Interviewer: The target is the DnaA protein helix-turn-helix from Chitinophagaceae: MPKNQSRVNTISPVYREMIEKVTDATCQYFSVTKDQLTSEYKLSNARHLCFYIIMENAKGVYDYDIGKFFNRKRTAVQYGIGCVSAHVNIYRQTLGDLNAIVGIANTFEKKYEWHLQPISIQR

The starting minibinder is: EKMTEEEELKFLEFFKQMMKKMKEEGEDDPEDIKEMKYYTRQIFKEEVPNPELLKYLLEEVDEVDN

In silico complex, binder last:
Amino acid sequence: MPKNQSRVNTISPVYREMIEKVTDATCQYFSVTKDQLTSEYKLSNARHLCFYIIMENAKGVYDYDIGKFFNRKRTAVQYGIGCVSAHVNIYRQTLGDLNAIVGIANTFEKKYEWHLQPISIQR
Amino acid sequence: EKMTEEEELKFLEFFKQMMKKMKEEGEDDPEDIKEMKYYTRQIFKEEVPNPELLKYLLEEVDEVDN
Repeated sequence: MPKNQSRVNTISPVYREMIEKVTDATCQYFSVTKDQLTSEYKLSNARHLCFYIIMENAKGVYDYDIGKFFNRKRTAVQYGIGCVSAHVNIYRQTLGDLNAIVGIANTFEKKYEWHLQPISIQR
Repeated sequence: EKMTEEEELKFLEFFKQMMKKMKEEGEDDPEDIKEMKYYTRQIFKEEVPNPELLKYLLEEVDEVDN
């Protein structure tokens, strides 16, 4: 099978759960709905933080997989991740937001065994 | 906690490379570009220090609402 087709349904159940819980945690942290987070262009900051956490933790998930989940092109996802990468070592707010979301996601009840790692910066 | 001039120039280069990549790969969806530009303006609180980046960010936001 070609690897370039939509692959949301081929993502392992562990990674799918991880994506869903990180998304739910992001929604909780910013007090928005899942529909808002996935569709509203003005919630791009929250969405980019969500992308970053997923990419850091779900090693079998690609940017186009995330894009399908959020109805964005692969390059839009790449942009969001790249922006967070550029900012996480500069702005304490970015790091704080990421780790708050990680902490919330780790508190949720899970079917599969996984744990998100806190985001750290090089000093 | 502000970007240094070096960090701003690296971000400008990153922004330009992403715009180029979107066009080359046929992923230059106007809604994604609008979102990308909105986000970038919010990072800088619309006080973008680099004139070239500011020009990119203002050019399409002012003209493109369909």

Designer: All structures and binding effects here are computed, and would need confirming by experiment.

Interviewer: What does E35D+M36L+Y39F do in the binder's second helix?

Designer: It ranks far worse. D35 keeps the salt bridges to target R47 and R72 but no longer rests against Y41 and S44. L36 still meets target Y79, while F39 trades S44 for Y79. Shortening the acid may hurt, but no edit is isolated.

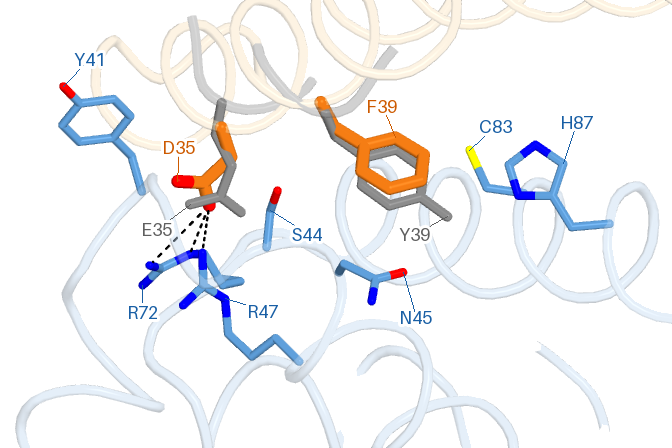
Y39F and E35D near target Y41, S44, R47 and R72, with old side chains gray, new ones orange and target residues blue. Only one of the repeated predictions is pictured each time, with dashes for its possible hydrogen bonds; the description keeps to bonds found in a majority of the models.

Interviewer: And E35L alone?

Designer: It is computed to be strongly unfavorable. Leucine still touches target Y41 but cannot pair with R47 and R72. Those positive arginines probably need a negative partner.

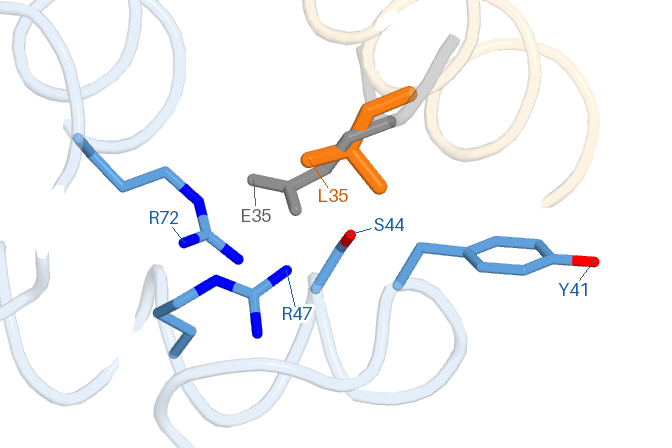
E35L beside target Y41, S44, R47 and R72.

Interviewer: What about E31K, in the same helix?

Designer: It ranks better and becomes the best design so far. The glutamate has no stable target contact, whereas lysine lies against target N71 and hydrogen-bonds to its backbone. That added anchor may explain the gain.

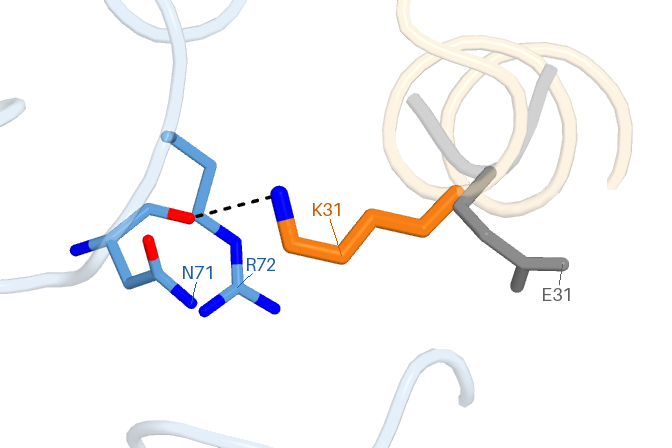
E31K beside target N71 and R72.

Interviewer: How does K21L+M36Q fare?

Designer: It is predicted to improve binding, so both edits carry forward. In the first helix, L21 keeps contact with target T75, gives up a hydrogen bond to Q78 and removes a positive charge near R74. Q36 holds target Y79 but leaves A76. Reduced repulsion could help, though neither edit can take sole credit.

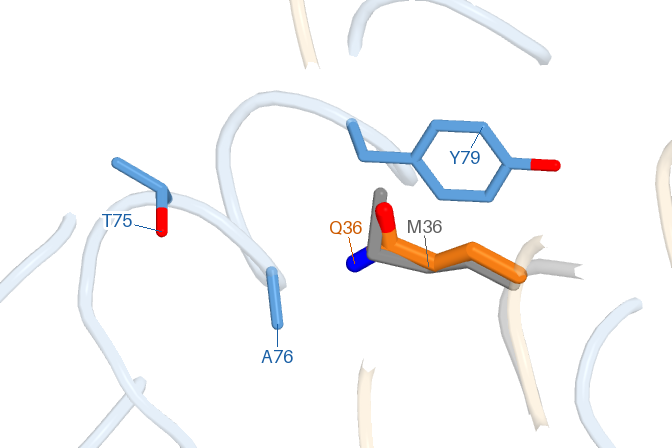
M36Q beside target T75, A76 and Y79.

Interviewer: What happens with E7Q+Q36M+P49K?

Designer: This variant ranks better and is now the best design so far. The restored methionine regains target A76, and binder M22 settles against T75 and A76. Q7, in the first helix, touches target I90 as glutamate did, and loop position 49 has no lasting contact either way. Closer nonpolar packing is one possible cause among several.

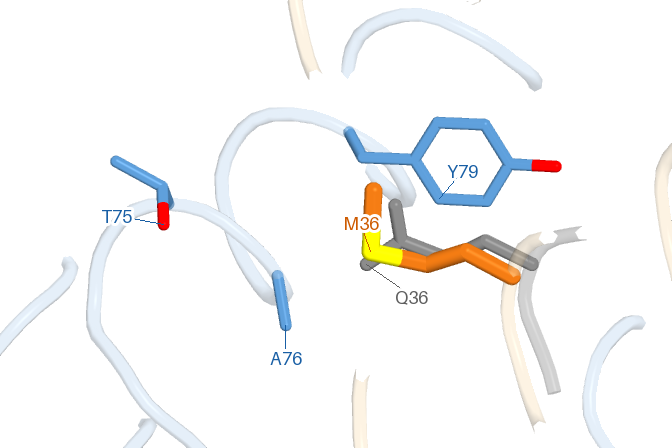
Q36M beside target T75, A76 and Y79.

Interviewer: And M18H+T40G, in the first and second helices?

Designer: It is less likely to bind, by the model. H18 still meets target Q78 and Y79, but swaps packing on T75 for a hydrogen bond to its backbone. Glycine loses threonine's hydrogen bond to Y79 and tends to loosen helices. Either edit could be responsible.

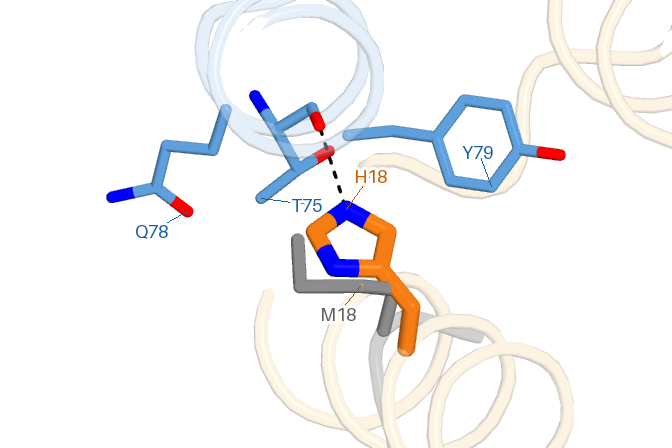
M18H beside target T75, Q78 and Y79.

Interviewer: What comes of M22N+E27D+I43N?

Designer: The ranking hardly moves, so the edits are set aside. N22 replaces packing on target T75 and A76 with a hydrogen bond to T75. The shorter D27, in the first connecting loop, keeps K73 and T75 but loses R74. N43, in the second helix, only grazes target H87. New bonds, including binder E47's to H87, may compensate.

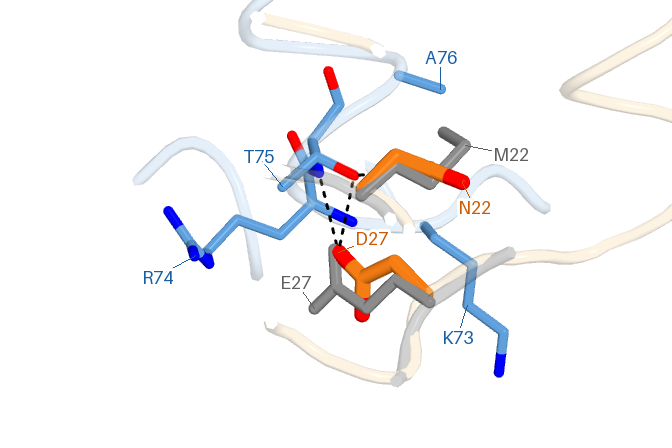
E27D and M22N beside target K73, R74, T75 and A76.

Interviewer: Does E47Q, late in the second helix, matter?

Designer: It is computed to be neutral and isn't kept. Both side chains rest on target Y91 and hydrogen-bond to it, so the charge seems unnecessary.

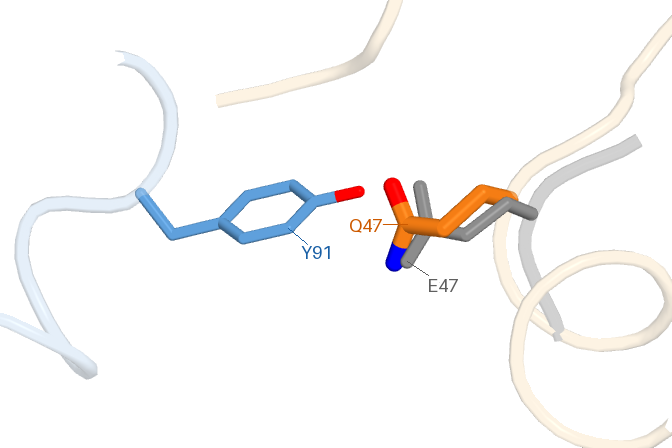
E47Q beside target Y91.

Interviewer: And D32E, early in that helix?

Designer: It ranks about level, and aspartate stays. The longer acid keeps target R72 and the bond to K73's backbone, while shifting from A76 toward K73. Binder K31 loses its bond to N71 without evident cost, so that bond alone may not explain lysine's earlier gain.

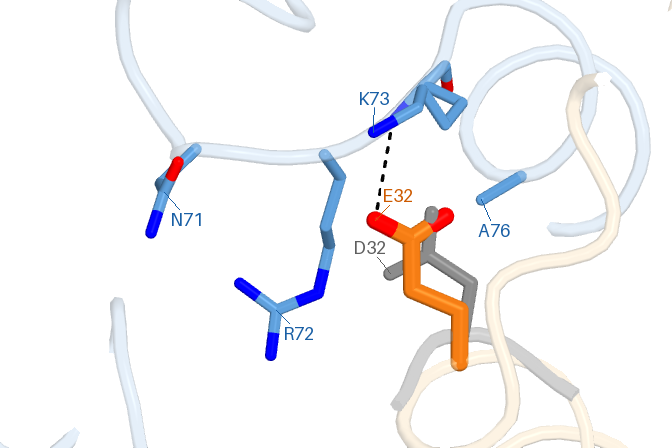
D32E beside target N71, R72, K73 and A76.

Interviewer: What does E35K do?

Designer: It is predicted to impair binding severely. Glutamate's salt bridges to target R47 and R72 disappear, as does its contact with Y41, and lysine finds no steady partner. The arginines probably repel it.

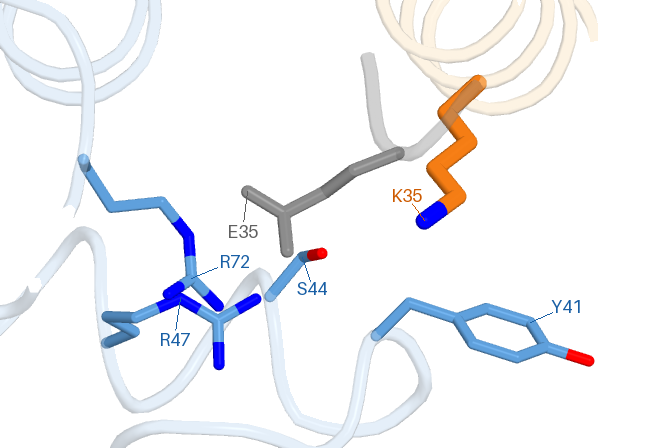
E35K beside target Y41, S44, R47 and R72.

Interviewer: How about L21K+E47Q+E59K?

Designer: Predicted binding is essentially unchanged, so none is adopted. K21 still touches target T75 and regains the Q78 bond, perhaps offsetting its closeness to positive R74. Q47 holds target Y91 as before, and position 59, in the third helix, stays out of contact.

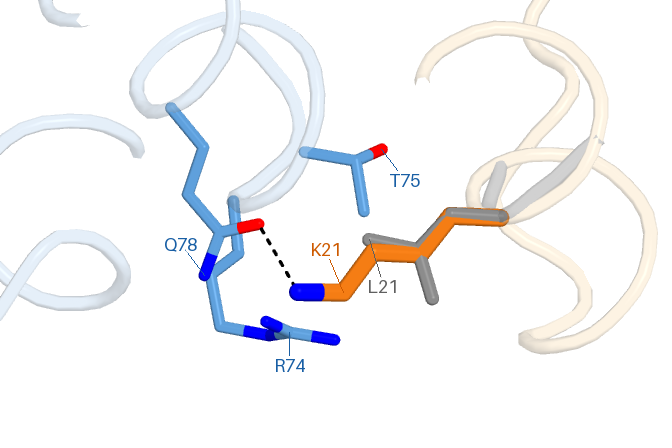
L21K beside target R74, T75 and Q78.

Interviewer: And E1Q+F11L?

Designer: It ranks much the same and is left behind. Position 1, on the opening loop, only brushes the target either way. In the first helix, F11 lies against target C83, A86 and H87, while the smaller leucine scarcely reaches the surface. Binder M3 picks up target Y91 and binder F15 picks up Y79, possibly making up the loss.

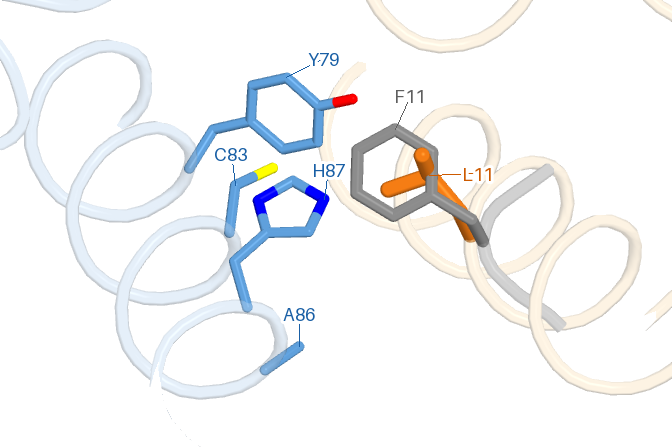
F11L beside target Y79, C83, A86 and H87.

Interviewer: What about L21R alone?

Designer: By the model, it is far less likely to bind. Arginine keeps target T75 and adds a hydrogen bond to Q78, much as the tolerated lysine does, so charge alone is a poor explanation. Binder M22 loses A76 and binder E47 loses packing on Y91, but the contacts don't account for so large a drop.

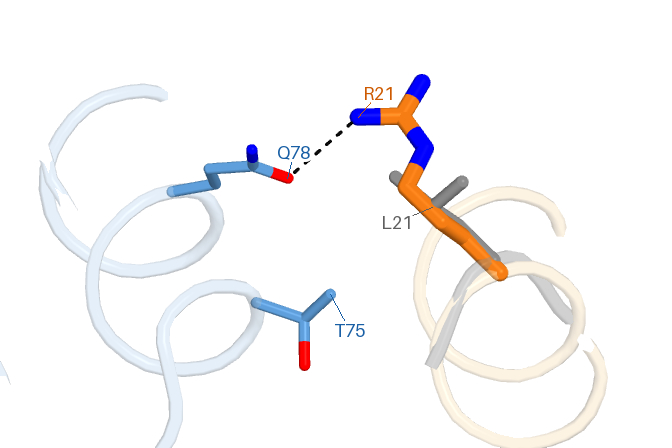
L21R beside target T75 and Q78.

Interviewer: How does F11Y compare?

Designer: There is no clear predicted change, and phenylalanine stays. Tyrosine keeps target C83 and H87, loses A86 and uses its hydroxyl to hydrogen-bond to H87. It looks like an even trade.

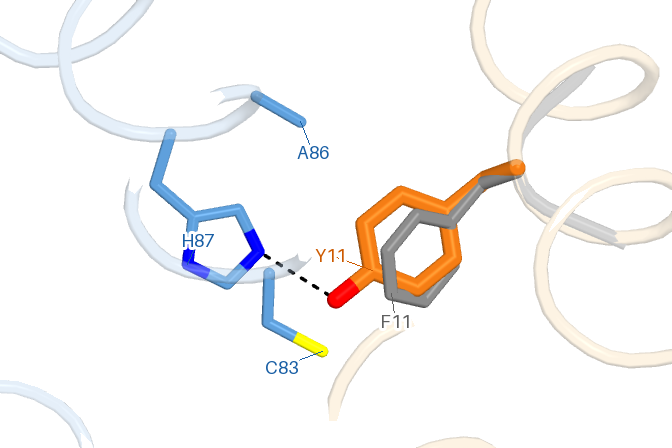
F11Y beside target C83, A86 and H87.

Interviewer: And L21K+E25A+E63K?

Designer: It ranks about even and isn't carried forward. K21 again meets target T75 and Q78, and position 63, in the third helix, has no stable contact. A25, late in the first helix, gives up the salt bridge to target R74. That bridge appears dispensable here, perhaps because binder E27 also pairs with R74.

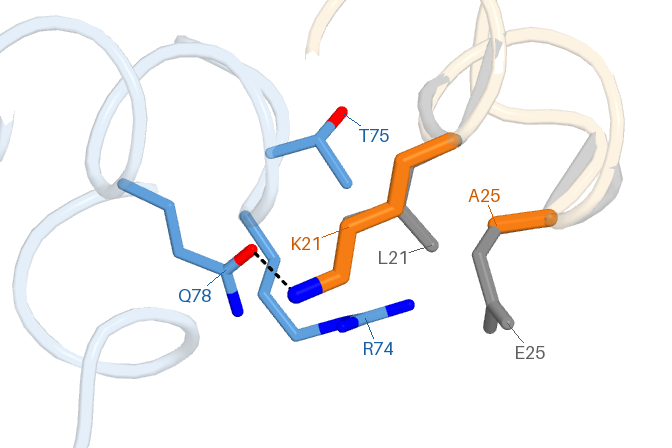
L21K and E25A beside target R74, T75 and Q78.

Interviewer: What does D29Q do in the first connecting loop?

Designer: Its computed effect is negligible, so aspartate remains. Both residues lean on target K73 without a salt bridge, which may be why removing the charge costs so little.

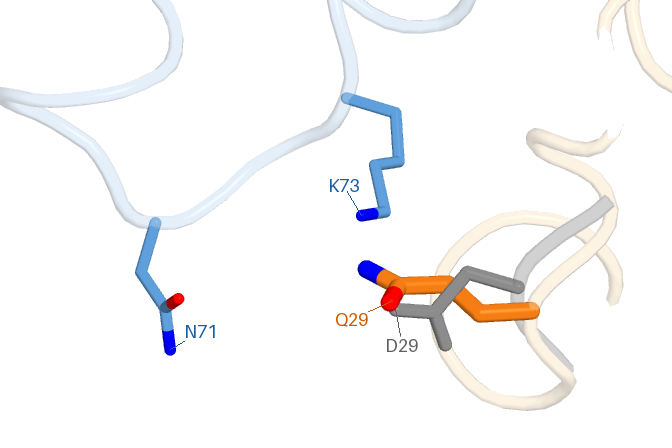
D29Q beside target N71 and K73.

Interviewer: And E1I+L21F+E25N?

Designer: That ranks far worse. I1 only skims target Y91, F21 spreads from T75 onto R74, and N25 replaces the R74 salt bridge with a hydrogen bond. Binder E27 also loses its bond to R74's backbone. Since alanine is tolerated at 25, the bulky ring is a suspect, but the edits can't be separated.

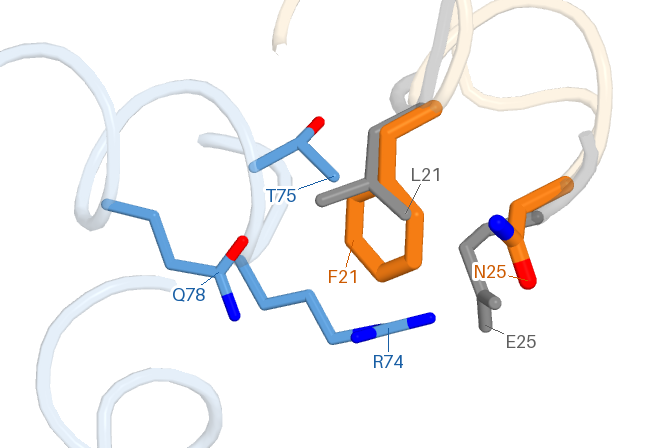
L21F and E25N beside target R74, T75 and Q78.

Interviewer: Which design is best overall?

Designer: The one carrying E7Q+K21L+E31K+P49K. It ranks far better than the start, with a confidently predicted interface: EKMTEEQELKFLEFFKQMMKLMKEEGEDDPKDIKEMKYYTRQIFKEEVKNPELLKYLLEEVDEVDN

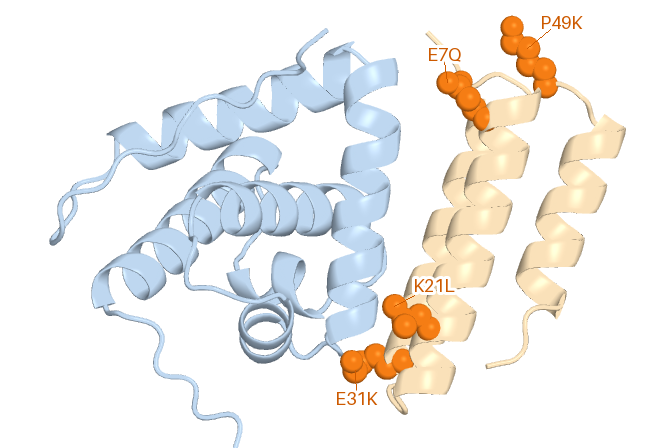
The final complex, with the target pale blue, the binder pale orange and side chains that differ from the start as orange spheres.

Interviewer: So what does this target want from a binder?

Designer: Most clearly, the predictions favor glutamate at binder position 35, pairing with target R47 and R72. They also favor lysine at 31, beside target N71.

The modelled interface centers on the target's T75 to H87 stretch, covered by the binder's aromatic and nonpolar F11, F14, M18, M22, M36 and Y39. Binder T40 hydrogen-bonds to Y79, and the acids E27 and D32 engage the backbone from K73 to T75. Some of these are never edited alone, so their individual importance is uncertain. Leucine or lysine suits position 21, and positions 11, 29, 32 and 47 accept similar side chains.

The predictions argue against leucine or lysine at 35 and arginine at 21. With less certainty, because they come only in combinations, they also disfavor aspartate at 35, phenylalanine at 21, histidine at 18 and glycine at 40.